Reading a nanobody interface through its substitutions

The target is a bacterial DUF4258 domain-containing protein, or possibly one domain of it: MKVLQQMRQAIRQQKYRISSHANDEMADDFLEAADIENIIFTGKIMRKFTHDPRGARYEVLGDTMDSRRAYAVCRLLASGTFLIITAYVEEKR

The starting binder is a nanobody of 114 residues: DVQLQESGGGLVQAGGSLRLSCAASGSITSFEVAGWWRQAPGKEREFVARISKKGRTFLADSVKGRFTISIDSAENTLALQMNRLKPEDTAVYYCFAYNGTQYWGQGTQVTVSS

Modelled complex:
């Protein structure tokens, strides 16, 4: 199963966590957990970092529940849990 | 299993107002996010406004200052107050709600004449 499909499955099962750092950054951009979920369901992996000893890291760009483009950055932990380590709106220019 | 039904659409002159309502078969306050999208002929569906379970609102730039989104818990409805309407607000307006699954209404037509 491709890792993006694994992330989407984890979200459907509510088997993912949002770090306190990610929650703080989400508040700054008016993002809620529902937005993270939609980013993963609509998005694509834009970058991956598989050599991180804390677990592989994936940067997903997708849509919020209000049509903004945003990143959710998640790490696959050794336990198999996906952790959202940060999230932010793609910069509007 | 959740059903959403819009009402309040119609024809109005530019500068006028309309209030849309969305009735939910379940408790409207149980959704993480509820809101409104719209689609004009030949265009993609676009976001209008949303409100979170805790009352936090977010509106598209094109409608800020003119539209207000709210939940009426006594009526168990989501409302969109639309003021100073413009011809470019003409669209089918869709209610949506999210609780892990996305739910959409059938849409209500809003037509703003010049």

Residues are numbered sequentially along each chain, not by an antibody scheme. Every structure and every change in binding described here is computed, and none is measured.

The site on the target runs from a loop at Phe30 to Glu32 into a helix at Ala33 to Asn38, and includes a second stretch from Met65 to Arg68. The binder's CDR2 meets Phe30 and the charges of Asp35, Asp66 and Arg68, while its CDR3 lies against the helix and Met65. Framework residues Trp37 and Phe47 rest on target Ser67 and Asp66. Each mutant is made from the running best, initially the starting design, and compared with it.

Would the F58P, Y98F mutant be predicted to bind better or worse than the running best?

Result: Far worse. Binder Phe58, in CDR2, lies against target Phe30, Asp66 and Arg68. Tyr98, in CDR3, covers target Ala34 and Met65 and hydrogen bonds to Glu37. The mutant cannot be placed reliably. Proline may distort the backbone and phenylalanine lacks the hydroxyl, but their effects cannot be separated.

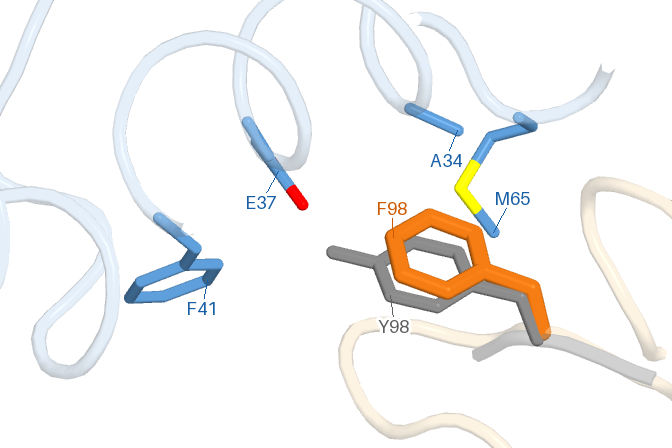
Y98F overlaid on the earlier pose near target Ala34, Glu37 and Met65, with the old side chain gray, the new one orange and the target blue. Throughout, dashed lines are the polar contacts of just the one model drawn; the text follows the consensus of the predictions, so the two can differ.

Does Y98S alone make this a better binder in the prediction?

Result: No, a much worse one, with no dependable pose. Serine keeps a hydroxyl but is probably too short to reach target Glu37 or cover Ala34 and Met65.

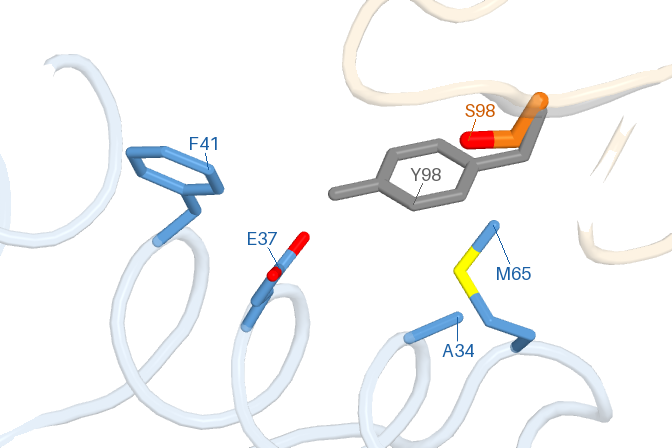
Y98S overlaid on the earlier pose near target Ala34, Glu37 and Met65.

Do R56M and F96V weaken or strengthen the modelled grip?

Result: They weaken it greatly. Binder Arg56, in CDR2, leans on target Phe30, and Phe96, in CDR3, grazes Met65. One loses its charge and the other its ring, and either loss could explain why the pose becomes uncertain.

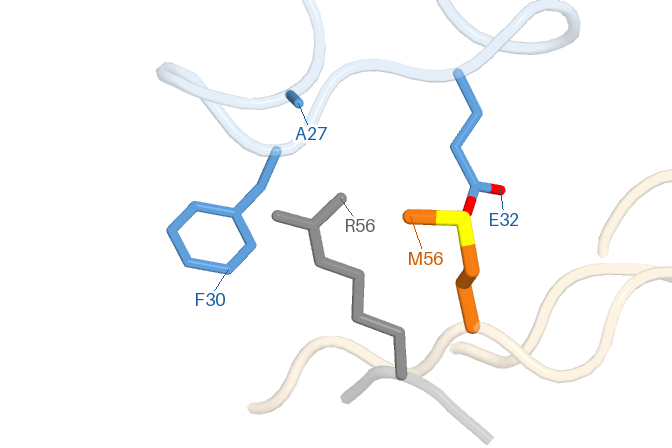
R56M beside target Ala27, Phe30 and Glu32.

Are E32S and T101V expected to improve, impair or maintain binding?

Result: They likely maintain it. Binder Glu32, in CDR1, sits near the like charge of target Glu37. Serine removes that charge and only brushes Ala34, while binder position 101 makes no lasting contact with either side chain. The repulsion may cost little, and neither substitution is kept.

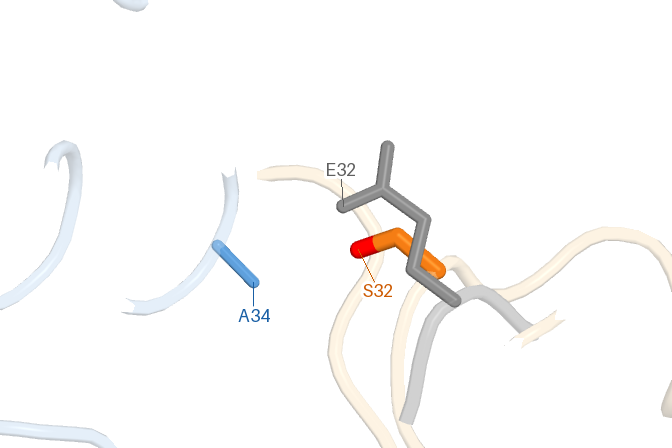
E32S beside target Ala34.

Would the F58D mutant be predicted to bind better or worse?

Result: Far worse, and its placement is unreliable. Aspartate gives up the ring that covers target Phe30 and would bring a negative charge near Asp66. Any attraction to target Arg68 apparently fails to compensate.

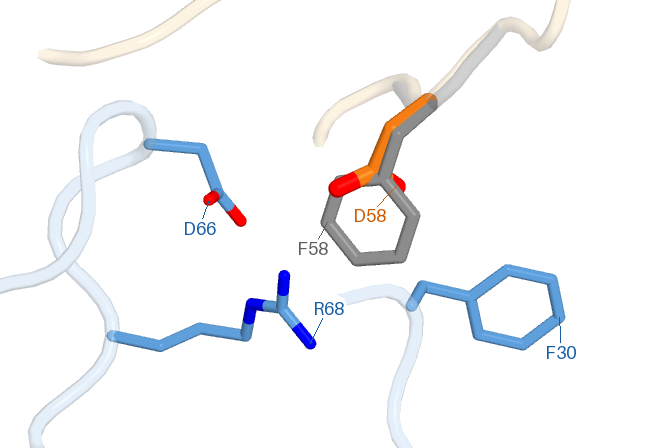
F58D overlaid on the earlier pose near target Phe30, Asp66 and Arg68.

Does R50F make a better binder, as computed?

Result: No, a far worse one. Binder Arg50, in CDR2, forms salt bridges with target Asp35 and Asp66 and hydrogen bonds to the backbone of Phe30, despite the nearby positive charge of Arg68. Phenylalanine can make none of these bonds, which probably explains why no convincing pose remains.

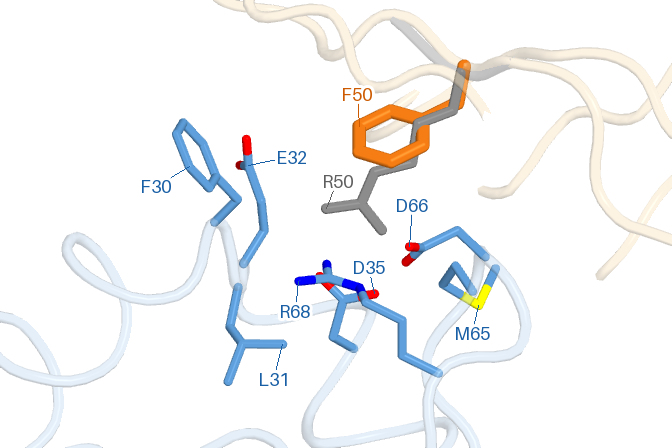
R50F overlaid on the earlier pose near target Phe30, Asp35 and Asp66.

Do R56K and F58I loosen or tighten the predicted grip?

Result: They loosen it. Both original binder residues touch target Phe30, and the mutant has no clear pose. Lysine keeps the charge and isoleucine stays hydrophobic, so shape may matter at one or both positions.

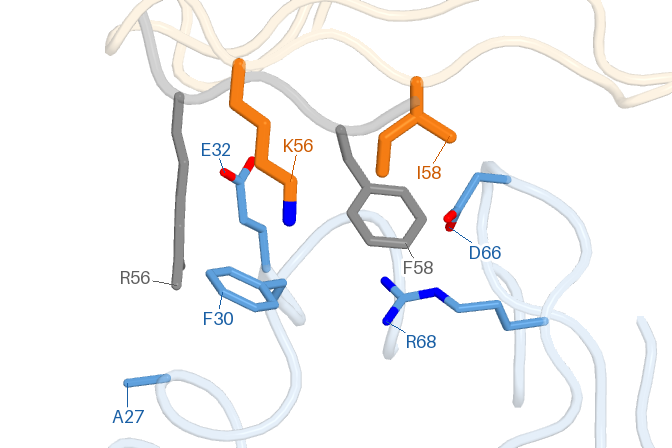
F58I and R56K beside target Phe30, Asp66 and Arg68.

Should we expect E32V and F96Y to improve, impair or maintain binding?

Result: They likely impair it severely, leaving the pose in doubt. Valine removes the binder's negative charge near target Glu37, and tyrosine adds a hydroxyl to the ring near Met65. The slight original contacts do not explain so large a loss.

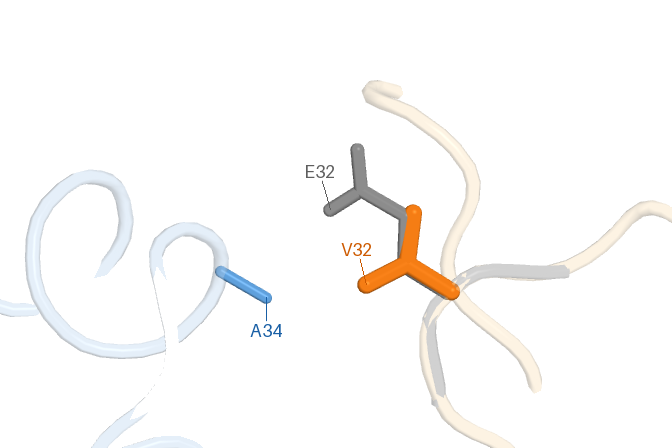
E32V overlaid on the earlier pose near target Ala34.

Would the R56K, Y98L mutant bind better or worse in the model?

Result: Worse, again without a trustworthy pose. Leucine cannot replace the hydrogen bond from binder Tyr98 to target Glu37, and lysine lacks the flat end that arginine can offer Phe30. Either may contribute.

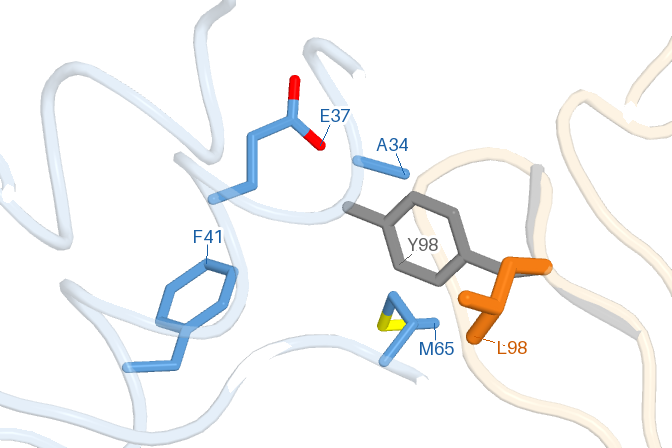
Y98L overlaid on the earlier pose near target Ala34, Glu37 and Met65.

Do S52I and Y98H make a better predicted binder?

Result: No, a much worse one, with no settled placement. Binder Ser52, in CDR2, just reaches target Glu32, and isoleucine would put a nonpolar branch by that charge. Histidine at 98 is shorter than tyrosine and may miss target Glu37. The blame cannot be divided.

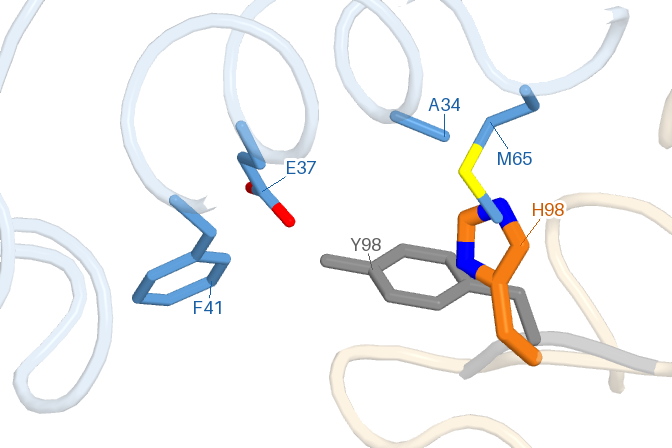
Y98H overlaid on the earlier pose near target Ala34, Glu37 and Met65.

Do T57I and F58Y weaken or strengthen the computed grip?

Result: They strengthen it. Binder Tyr58 keeps the contacts with target Phe30, Asp66 and Arg68, and its CDR2 neighbour Ile57 grazes Phe30, where threonine had no steady contact. Binder Trp37 gains contact with Asp66, while Arg56 reaches Ala27 and hydrogen bonds to the backbone of Leu31. The loop seems to sit more snugly, though neither substitution can take sole credit. This mutant becomes the running best.

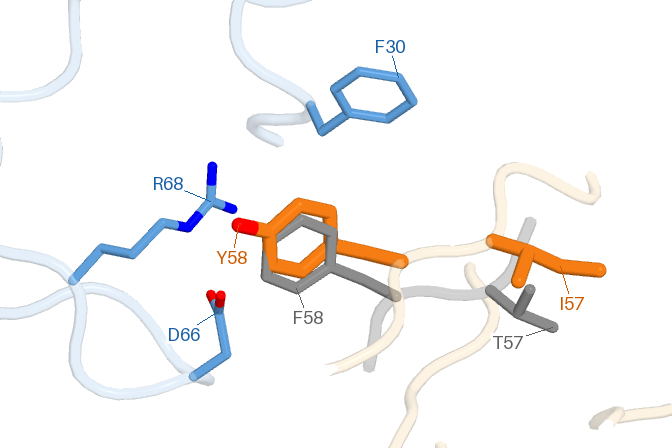
F58Y and T57I beside target Phe30, Asp66 and Arg68.

Are V33L and S52H expected to improve, impair or maintain binding?

Result: They likely impair it greatly. In the running best, binder Val33, in CDR1, and Ser52 both press on target Glu32, and the serine hydrogen bonds to it. Enlarging both may crowd this arrangement, but there is no reliable pose to check.

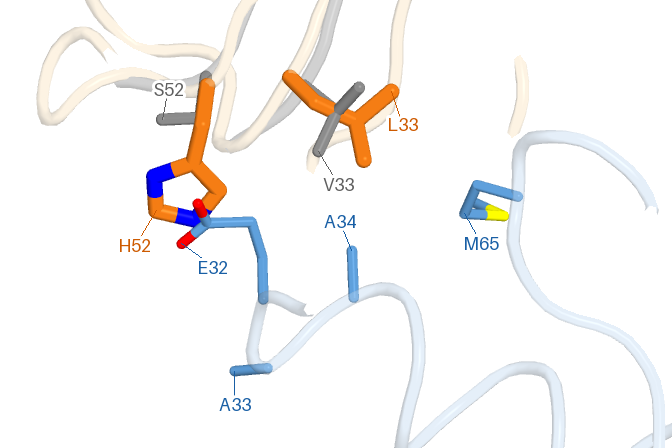
V33L and S52H overlaid on the earlier pose near target Glu32, Ala34 and Met65.

Would the V33L, Y58L mutant be predicted to bind better or worse?

Result: Better. Where valine touches target Glu32, binder Leu33 reaches Ala34 and Met65, plausibly better company for a hydrophobic side chain. Leu58 holds on to Phe30 and Asp66 but lets go of Arg68, so a ring is not essential there. Binder Arg50 stops packing against Asp66 yet keeps its salt bridge. Both substitutions join Ile57 in the running best.

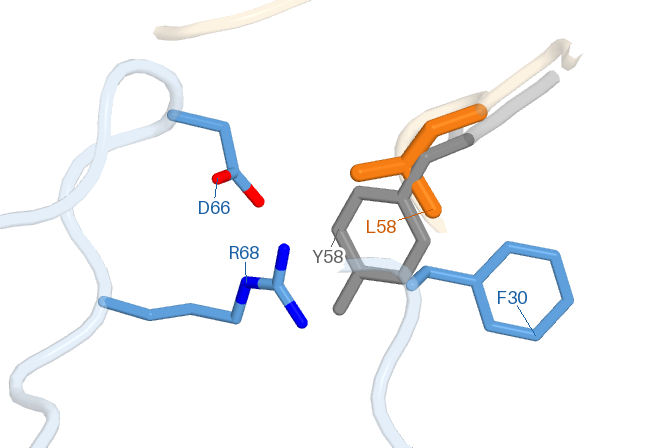
Y58L beside target Phe30, Asp66 and Arg68.

Do L58H and Y98I make a better binder in the prediction?

Result: No, a far worse one, which cannot be positioned with confidence. Histidine brings polarity to the contact with target Phe30, and isoleucine cannot hydrogen bond to Glu37. The loss fits the earlier replacements of binder Tyr98, though it does not isolate either change.

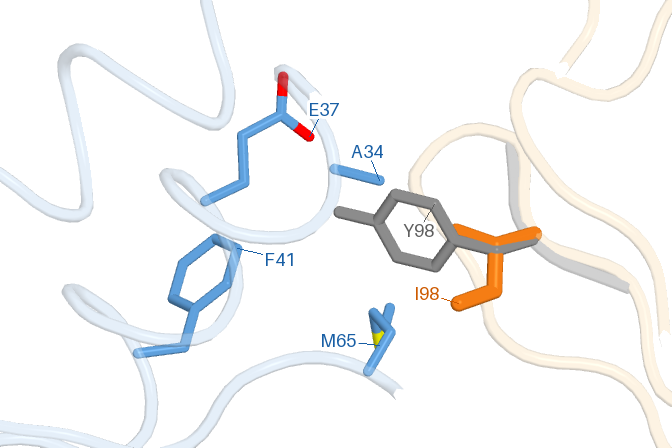
Y98I overlaid on the earlier pose near target Ala34, Glu37 and Met65.

Does R50E weaken or strengthen the modelled grip?

Result: It weakens it sharply, and the pose becomes unreliable. Glutamate would face target Asp35 and Asp66 with their own charge and cannot donate the hydrogen bond to Phe30. Together with R50F, this suggests that the two acids matter more than neighbouring Arg68.

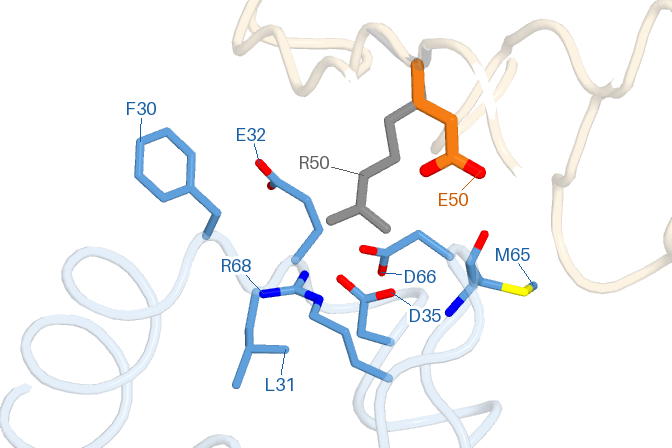
R50E overlaid on the earlier pose near target Phe30, Asp35, Asp66 and Arg68.

Should S52R and R56Y be expected to improve, impair or maintain binding?

Result: They likely impair it badly, with no credible pose. Binder Arg56 now touches target Phe30 and forms a salt bridge with Glu32, which Ser52 also contacts. Tyrosine gives up that bridge, and an arginine at 52 may be too long to take it over.

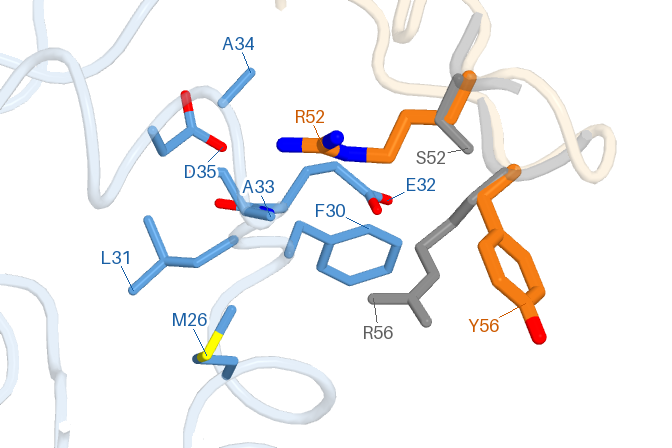
R56Y and S52R overlaid on the earlier pose near target Phe30 and Glu32.

Would the F96L mutant bind better or worse, as computed?

Result: Neither; about the same. Binder Phe96 by now rests firmly on target Met65, whereas leucine only skims it, and binder Trp37 loses its contact with Asp66. A smaller hydrophobic residue seems adequate, but Phe96 stays.

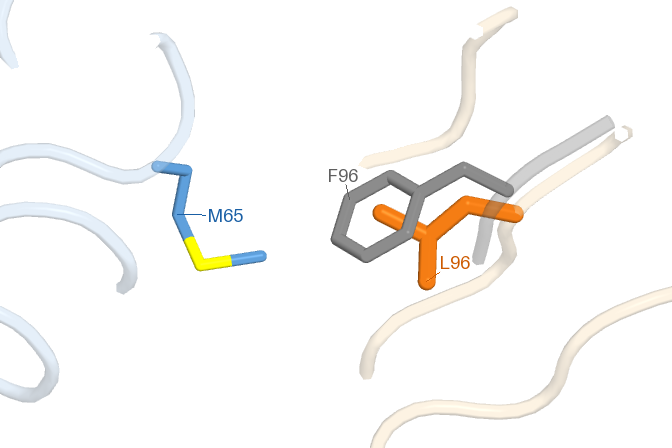
F96L beside target Met65.

Does S52H alone make a better predicted binder?

Result: Yes, it does. Serine merely touches target Glu32 in the running best, while histidine also hydrogen bonds to it. The binder's own Glu32 gains contact with target Ala33 and a hydrogen bond to its backbone, although it nears the like charge of target Glu32. This mutant differs from the earlier V33L, S52H mutant only in having leucine rather than tyrosine at 58, so the outcome depends on that context. It becomes the running best.

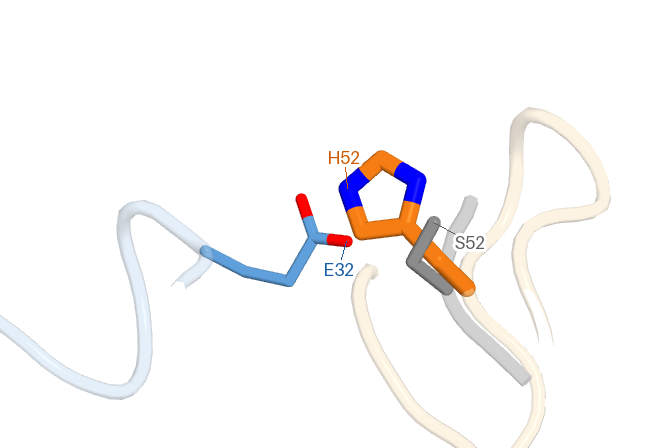
S52H beside target Glu32.

Does F96Y loosen or tighten the predicted grip?

Result: It loosens it greatly. Binder position 96 loses its contact with target Met65, and the pose shifts. Since leucine is tolerated, the likely trouble is the added hydroxyl, too polar or too long for this spot.

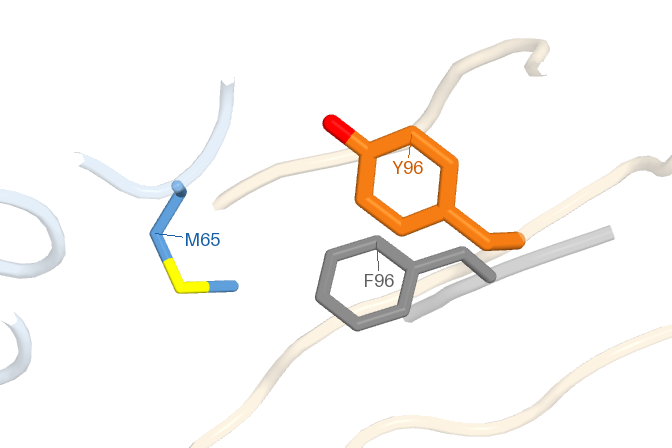
F96Y beside target Met65.

The best design overall carries V33L, S52H, T57I and F58L, has a confidently modelled interface, and is predicted to bind far better than the start: DVQLQESGGGLVQAGGSLRLSCAASGSITSFELAGWWRQAPGKEREFVARIHKKGRILLADSVKGRFTISIDSAENTLALQMNRLKPEDTAVYYCFAYNGTQYWGQGTQVTVSS

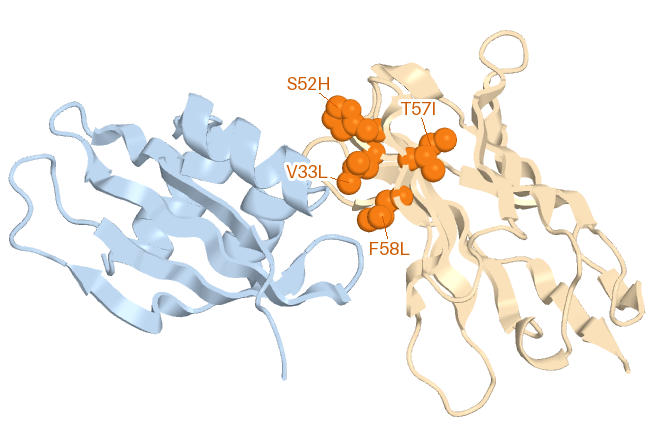
The final complex, with the target pale blue, the binder pale orange and the side chains that differ from the start as orange spheres.

What, then, does this target want? The predictions favor two anchors on the binder: Arg50, bridging target Asp35 and Asp66, and Tyr98, covering Ala34 and Met65 while hydrogen bonding to Glu37. Every mutant that replaces either fares worse. They also favor hydrophobic side chains around target Met65, with leucine at binder position 33 and phenylalanine or leucine at 96.

Binder position 58, by target Phe30 and Asp66, accepts phenylalanine, tyrosine or leucine, with leucine preferred once Leu33 and His52 are present. Target Glu32 is best met by a hydrogen bond from His52 and a salt bridge from Arg56. Mutants lacking Arg56 all do worse, though each carries a second change, and Ile57 is likewise never tested alone.

The predictions argue against an acid at binder position 50 or 58, a nonpolar ring at 50, a short side chain at 98 and tyrosine at 96.